Client: The site on my target, a PEGA domain-containing protein, combines aromatic and aliphatic side chains on beta strands with a stretch rich in arginine, alanine and proline. How does a nanobody cover those greasy groups while accommodating the charges and polar backbone?

The target sequence is: MWMSADAYVNQAPSAGAPARRAEPVTPSDTVDLTTYAKALYLGSGGDLTVIPASGGSAVTLKAHAPGYAPIQVRRVLATGTTATFIVALSD

The starting nanobody is: EVQLVESGGGLVQPGRSLTLSCAASGSLSDLDFLGWYRQAPGKQRELVAAIMNGYPQYADSVKGRFTISRDNAKNSIYLQMNSLRPEDTALYYCARMDLRFFSPPYWGQGTQVTVSS

Computed backbone of the complex, before any changes:
């Protein structure tokens, strides 16, 4: 097997470990993220409305600063989200 | 180590266009978050355009006027700025980071854009 630059491909990731994937997010009221995120990154701050990975009702994080949002989510909603440059971080 | 060099800034009249360039000395990955930031005097640095995995995004204040692009052959990113306004006057920086690893951004030196009559 050719060992690539990914030294951690065979390790089980923990919730606290750095993410292994990063995908831009288009917020949607109806479509879940392809892979649930372990955290989000916000390039510009604002309100962030998400459905947590555990499910249930959408939750709005008001006036979130730019930077990392350490919440595991299944969906980032368009309604109620004013933060921009959103990236989903996952394993 | 990646070094970033911005160029293309200058003094222009309102309504005109400029293209900023950012050349990287090291290899860029599709997974890099590549952004153009700007900082006007007395204000905080703000992200105005970013591209990651081929998908561009823009701040509302520049949407429809600015276009970010990447040229993998030249190891460079560009910011096409059309319909410039005095409020676009700022020092423009490009930045590179891999968001997966909580890495600090690599910054360029910045290039000044001044929009005035």
């Amino acid at each position: 097997m050719w060992m690539s630059a990914d030294a951690y491909v065979n390790q089980a990731p923990s919730a606290g470990a750095p993410a292994r994937r990063a995908e831009p997010v288009t917020p949607s009221d109806t479509v879940d993220l392809t892979t649930y995120a372990k955290a989000l990154y916000l390039g510009s701050g604002g309100d962030l409305t998400v459905i947590p990975a555990s499910g249930g009702s959408a939750v709005t994080l008001k006036a979130h600063a730019p930077g990392y949002a350490p919440i595991q989510v299944r969906r980032v909603l368009a309604t109620g989200t004013t933060a921009t440059f959103i990236v989903a971080l996952s394993d | 180590e990646v070094q970033l060099v911005e160029s293309g800034g200058g003094l222009v009249q309102p309504g005109r266009s400029l293209t900023l360039s950012c050349a990287a000395s090291g290899s860029l990955s599709d997974l890099d978050f590549l952004g153009w930031y700007r900082q006007a005097p007395g204000k905080q640095r703000e992200l105005v355009a970013a591209i990651m995995n081929g998908y561009p995004q823009y701040a509302d204040s520049v949407k429809g006027r600015f276009t970010i692009s990447r040229d993998n052959a030249k190891n460079s990113i560009y910011l096409q700025m059309n319909s410039l306004r005095p409020e676009d006057t700022a020092l423009y920086y490009c930045a590179r980071m891999d968001l997966r690893f909580f890495s600090p951004p690599y910054w360029g030196q910045g290039t000044q854009v001044t929009v005035s009559s």

Consultant: All structures and binding effects here are computed predictions, with no measurement behind them. Numbering is sequential along each chain, with no antibody scheme.

Initially, binder Leu47, Ala50, Gln57 and Ala59 gather around target Phe85, while binder Phe33 and Leu99 cover target Tyr41 and Val87. Each variant is compared with the best design so far, called the reference.

Client: What happens with binder Tyr55 to Leu and Arg100 to Glu?

Consultant: This variant scores below the reference and is set aside. In the starting binder, Tyr55 in CDR2 rests on target Pro24, while Arg100 in CDR3 lies along target Ala19 through Ala22 and hydrogen-bonds to the Arg20 backbone. The variant cannot be placed reliably, so its contacts are unknown. Either losing the ring or reversing the charge could be responsible.

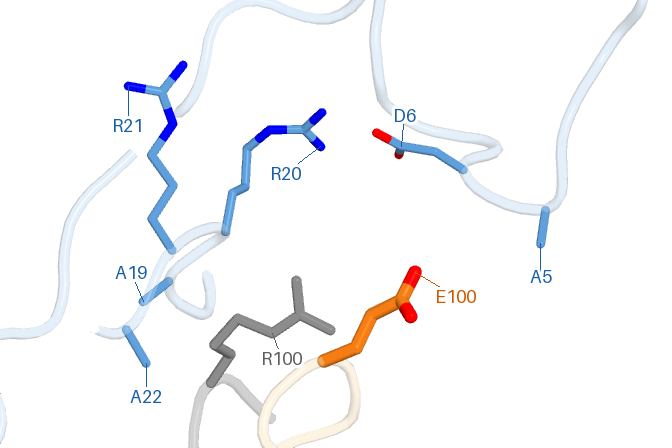
Binder Arg100 to Glu is overlaid on the earlier pose, with the old side chain gray, the new one orange and target residues, including Ala19 through Ala22, blue. Dashes in these pictures mark polar contacts in a single prediction; the text goes by what most predictions agree on, which may be fewer bonds.

Client: And binder Ala50 to Met?

Consultant: That is predicted to be harmful, so alanine stays. This CDR2 residue sets its methyl group against target Phe85, and with methionine no dependable binding arrangement emerges. The longer chain may simply lack room.

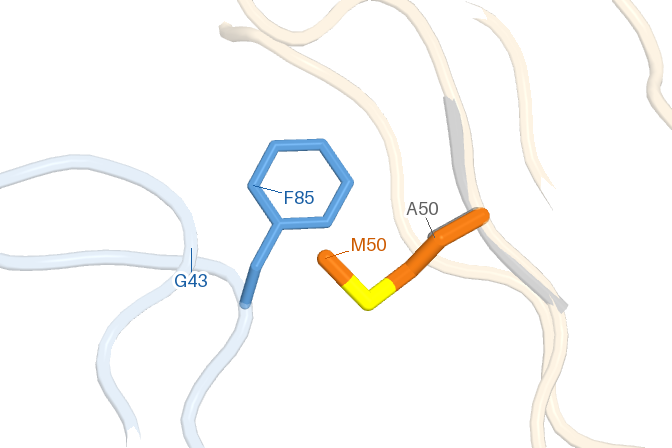
Binder Ala50 to Met is overlaid on the earlier pose beside target Gly43 and Phe85.

Client: How does binder Met52 to Val fare?

Consultant: The modelled interface improves, and this becomes the reference. Methionine at this CDR2 position touches target Ala22 and Val87, whereas valine touches Pro24 and Val87. Binder Leu31 also settles against target Arg20, Arg21 and Ala22. In exchange, binder Leu99 leaves target Val87, and binder Arg100 loses its packing and hydrogen bond with target Arg20. The compact side chain may let the loops seat more favorably overall.

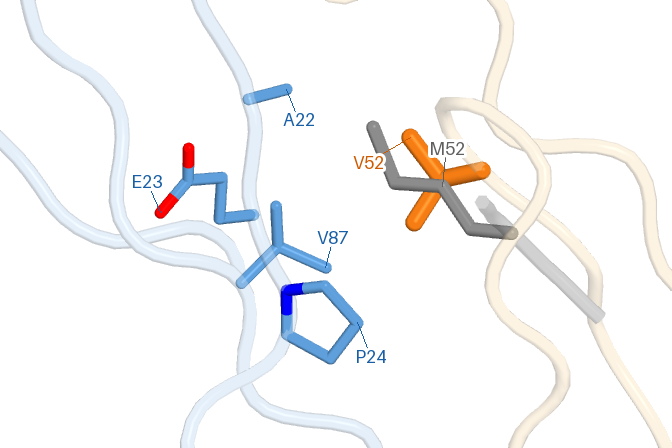
Binder Met52 to Val is shown with target Ala22, Glu23, Pro24 and Val87.

Client: What about binder Ala50 to Ile?

Consultant: It scores far below the reference and is dropped. Alanine's contact with target Phe85 gives way to a complex whose geometry is uncertain. Isoleucine and methionine are both hydrophobic, which suggests that size is the obstacle here.

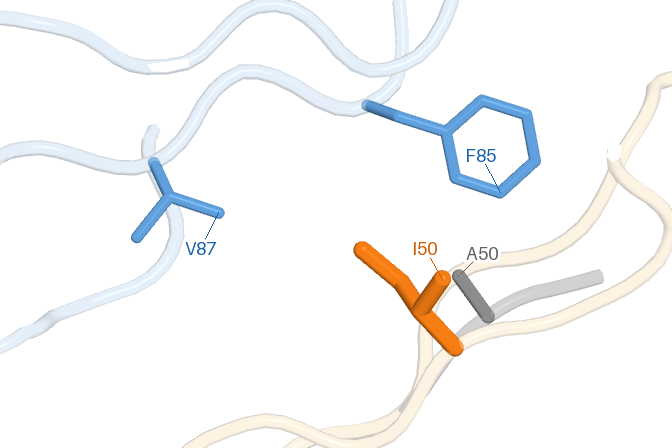
Binder Ala50 to Ile is shown with target Phe85 and Val87.

Client: Suppose the binder's CDR3 takes Leu99 to Phe and Phe102 to Met.

Consultant: The pair is predicted to be harmless but offers no gain, so the reference stands. Position 99 keeps target Tyr41 and Leu89 and adds Ala22, Tyr68 and Val87, while position 102 keeps target Tyr68 but loses Leu89. Binder Met97 gains target Tyr68, and binder Phe33 loses target Gly43 and Phe85. Moving the aromatic ring seems only to redistribute the packing.

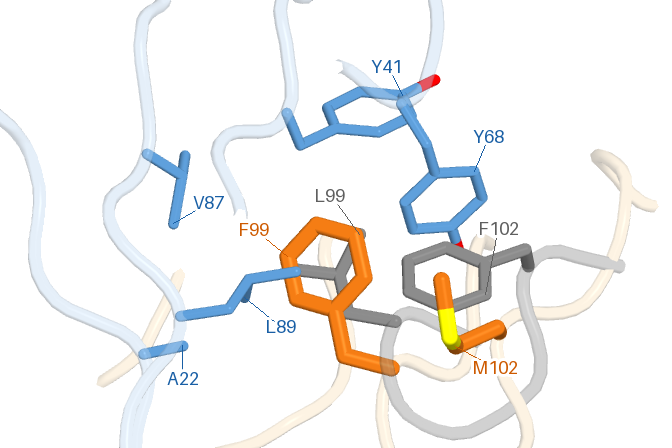
Binder Leu99 to Phe and Phe102 to Met appear with target Ala22, Tyr41, Tyr68, Val87 and Leu89.

Client: What does binder Met97 to Thr do?

Consultant: It is predicted to be helpful and is carried forward. Methionine at this CDR3 position only grazes target Tyr41, whereas threonine sits against it, although binder Phe102 loses target Leu89. A short, branched side chain may meet the tyrosine with less flexibility to give up.

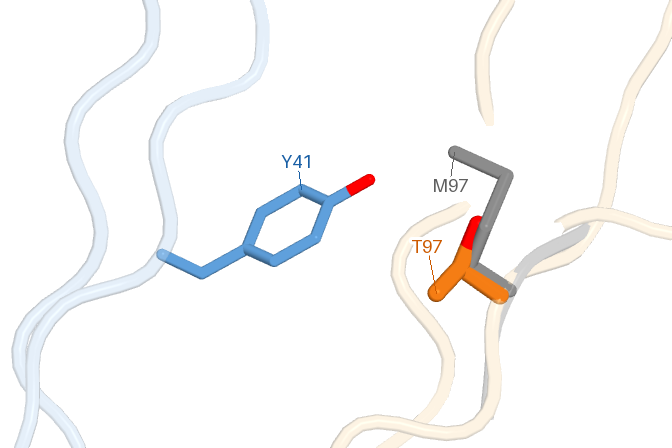
Binder Met97 to Thr is shown beside target Tyr41.

Client: And binder Leu99 to Val?

Consultant: The modelled interface deteriorates, so leucine remains. Both residues reach target Tyr41 and Leu89, but in the variant binder Val52 loses target Pro24. Perhaps the binder must shift to keep the shorter side chain in contact.

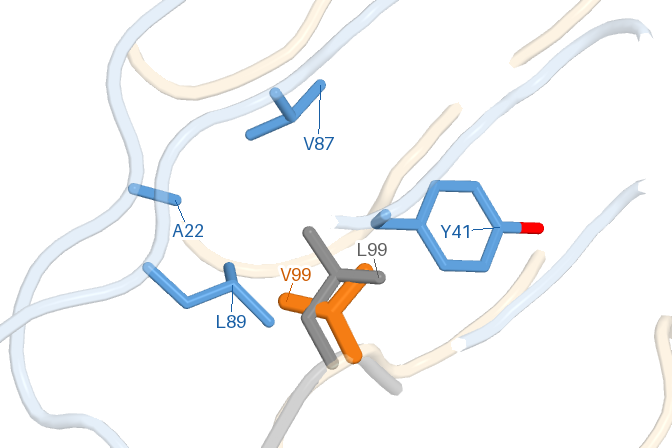
Binder Leu99 to Val appears with target Ala22, Tyr41, Val87 and Leu89.

Client: How about binder Ala59 to Phe with Arg100 to Trp?

Consultant: Together they are predicted to be very harmful, and neither is kept. Position 59 in CDR2 contacts target Phe85 either way. Binder Arg100 now only brushes target Pro18 and Ala19, while tryptophan lies against both and Arg20, and binder Phe101 loses target Pro18. These contacts do not explain so large a decline, though added bulk at either position is a possible cause.

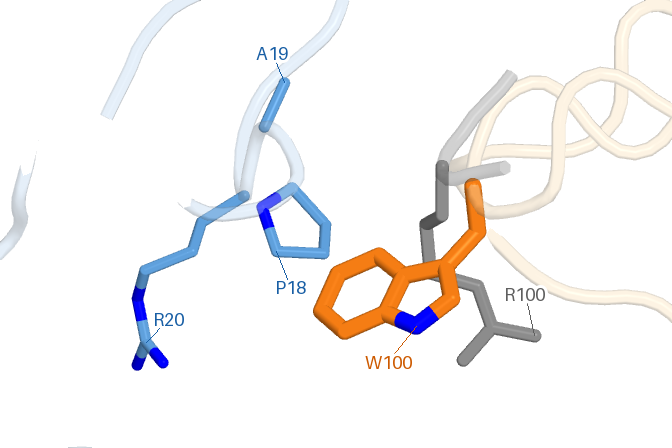
Binder Arg100 to Trp is shown with target Pro18, Ala19 and Arg20.

Client: What follows from binder Gln57 to Ser?

Consultant: It scores about level with the reference, which keeps glutamine. The shorter CDR2 side chain retains target Phe85 and gives up Pro24, while the backbone of binder Ser103 gains a hydrogen bond to target Tyr68. Glutamine's extra reach appears dispensable, or the new bond offsets its loss.

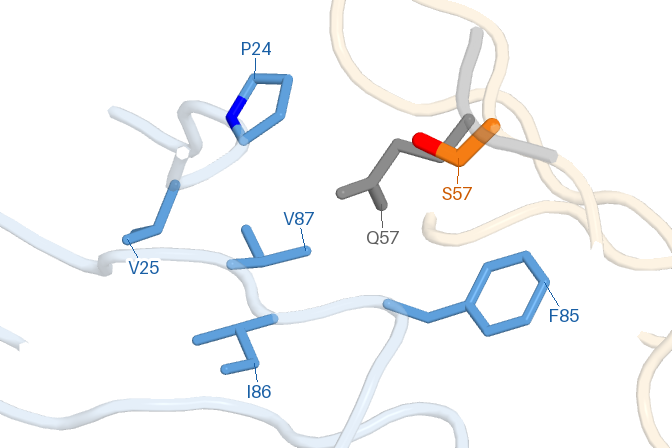
Binder Gln57 to Ser appears with target residues including Pro24 and Phe85.

Client: And binder Leu31 to Ile together with Phe102 to Arg?

Consultant: That variant scores far below the reference and is discarded. In the reference, binder Leu31 in CDR1 lies along target Arg20 through Ala22, and binder Phe102 meets target Tyr68. The variant has no trustworthy placement. Putting a charge where a ring packs could be costly, but so could the altered branching at position 31.

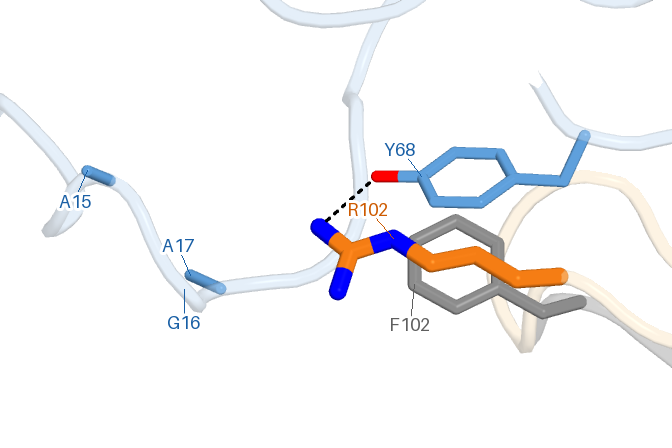
Binder Phe102 to Arg is shown with target Ala15, Gly16, Ala17 and Tyr68.

Client: What about binder Tyr55 to Val with Phe101 to His?

Consultant: This pair scores above the reference and both substitutions are kept. Position 55 still touches target Pro24, and position 101 in CDR3 still touches target Pro18. Elsewhere, binder Asn53 gains a hydrogen bond to target Glu23, binder Leu99 regains target Val87, and the backbones of binder Arg100 and target Ala19 form a hydrogen bond. Binder Gln57 loses target Pro24. Smaller residues against the prolines may let their neighbors approach, though neither substitution can be credited alone.

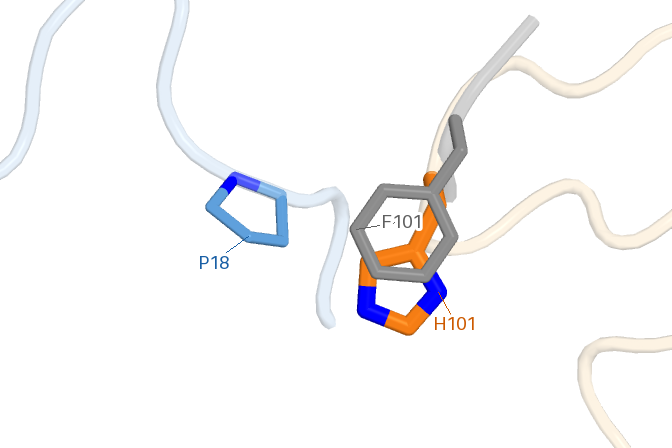
Binder Phe101 to His is shown beside target Pro18.

Client: How do binder Gln57 to Tyr and Ser103 to Thr fare?

Consultant: They are predicted to be harmful as a pair and are left out. Tyrosine touches target Pro24 as well as Phe85, position 103 in CDR3 keeps its backbone hydrogen bond to target Tyr68, and binder Thr97 gains a hydrogen bond to target Tyr41. However, binder Val52, Asn53 and Ala59 lose their respective contacts with target Pro24, Glu23 and Phe85. The ring may displace its CDR2 neighbors, but threonine could also contribute.

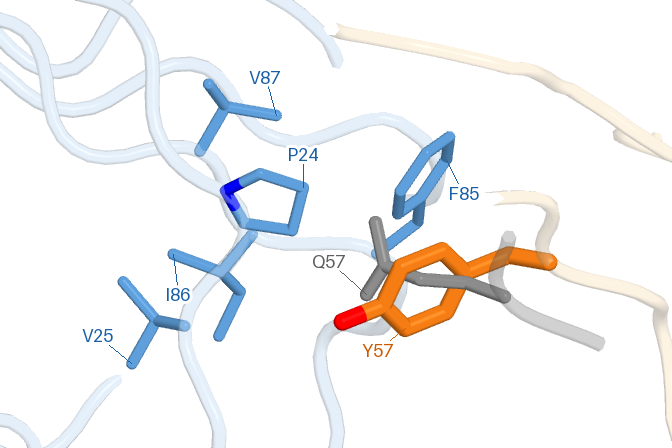
Binder Gln57 to Tyr appears with target residues including Pro24 and Phe85.

Client: And binder Arg100 to Lys with Ser103 to Arg?

Consultant: The modelled interface improves, giving a new reference. Lysine keeps the backbone hydrogen bond with target Ala19 and adds packing against Pro18. Arginine preserves the backbone bond to target Tyr68, while binder Phe102 loses target Ala39. Lysine's methylene chain may suit the proline ring, but its effect cannot be separated from that of the added charge at position 103.

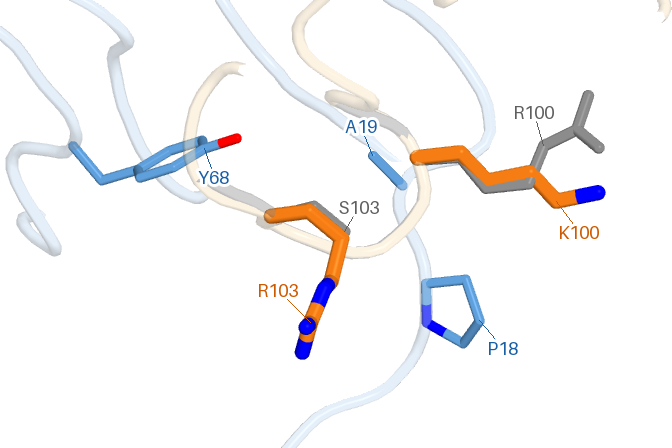
Binder Arg100 to Lys and Ser103 to Arg appear with target Pro18, Ala19 and Tyr68.

Client: What does binder Lys100 to Tyr do?

Consultant: It scores below the reference, so lysine stays. Tyrosine retains target Pro18 and the backbone bond with Ala19, and also leans on Ala19. Yet binder Leu99, His101 and Phe102 lose target Val87, Pro18 and Lys38, respectively. The ring seems to gain local contact at the expense of the surrounding loop, much as in the tryptophan variant.

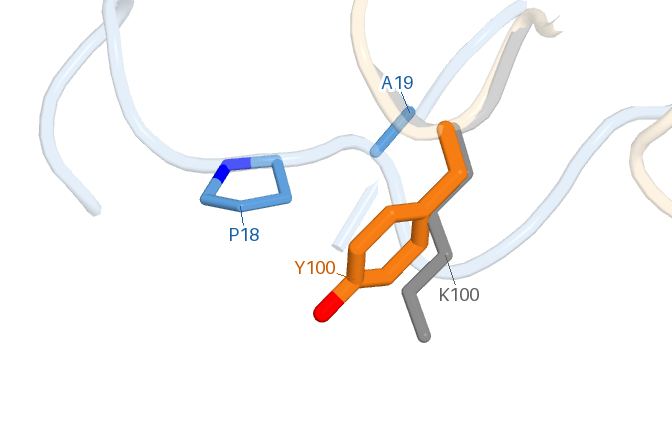
Binder Lys100 to Tyr is shown with target Pro18 and Ala19.

Client: How about binder Gln57 to Asn?

Consultant: The prediction is essentially unchanged, and glutamine is retained. In this reference it touches target Pro24 and Phe85, whereas asparagine reaches only Phe85, and binder Ala59 loses that ring. As with serine, shortening this polar side chain appears tolerable.

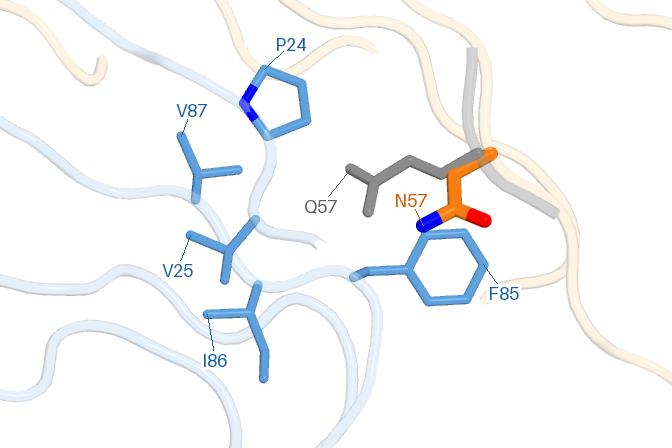
Binder Gln57 to Asn appears with target residues including Pro24 and Phe85.

Client: And binder Val52 to Phe with Ala59 to Met?

Consultant: The modelled interface deteriorates sharply, and neither is adopted. Position 52 extends from target Pro24 to Ala22 and Val87, but methionine only skims target Phe85, where alanine sits in contact. Binder Leu31 loses target Arg20 through Ala22, while binder Phe102 regains target Ala39. Bulk at position 52 may keep CDR1 away, consistent with the starting methionine there, although position 59 may share the blame.

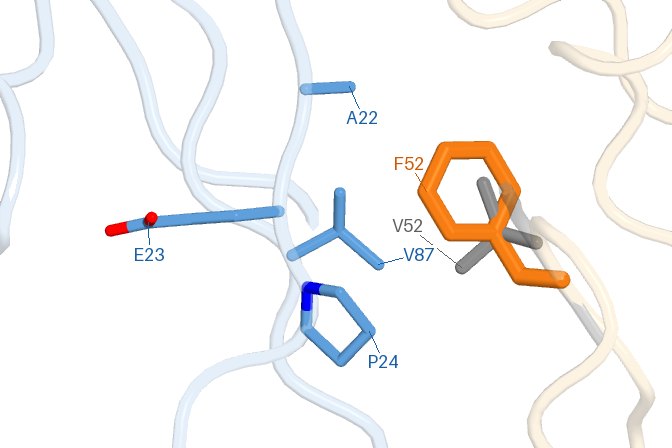
Binder Val52 to Phe is shown with target Ala22, Glu23, Pro24 and Val87.

Client: Which design ranks highest overall?

Consultant: It carries Met52 to Val, Tyr55 to Val, Met97 to Thr, Arg100 to Lys, Phe101 to His and Ser103 to Arg. It scores far above the start, and its interface is predicted with confidence.

Its sequence is: EVQLVESGGGLVQPGRSLTLSCAASGSLSDLDFLGWYRQAPGKQRELVAAIVNGVPQYADSVKGRFTISRDNAKNSIYLQMNSLRPEDTALYYCARTDLKHFRPPYWGQGTQVTVSS

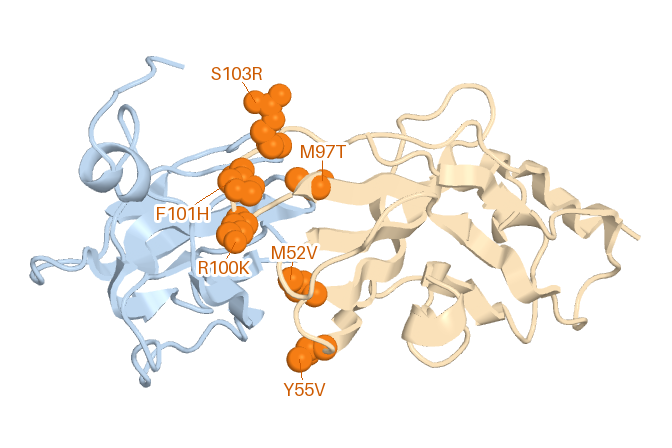
The whole final complex shows the target in pale blue and the binder in pale orange, with side chains that differ from the start as orange spheres.

Client: So what does this target want from a binder?

Consultant: The predictions favor hydrophobic coverage of the strands, with compact side chains at much of CDR2. Binder Phe33, Leu47, Ala50, Gln57 and Ala59 surround target Phe85, and position 57 also accepts shorter polar residues. Binder Val52 and Val55 meet target Pro24, while binder Leu31 lies along target Arg20 through Ala22.

In CDR3, they favor Thr97 against target Tyr41, a side chain with leucine's reach at 99 across target Tyr41, Val87 and Leu89, and a nonpolar residue at 102 against target Tyr68. Binder Lys100 and His101 cover target Pro18, and the binder backbone at 100 and 103 hydrogen-bonds to target Ala19 and Tyr68, respectively. Among the retained substitutions, only Val52 and Thr97 show their gains in isolation.

The predictions argue against enlarging binder Ala50, shortening Leu99 or placing a large ring at 100. Paired substitutions also cast doubt on bulk at 52, 57 or 59, glutamate at 100 and arginine at 102. Above all, they favor side chains that fit while leaving their neighbors in contact with the target.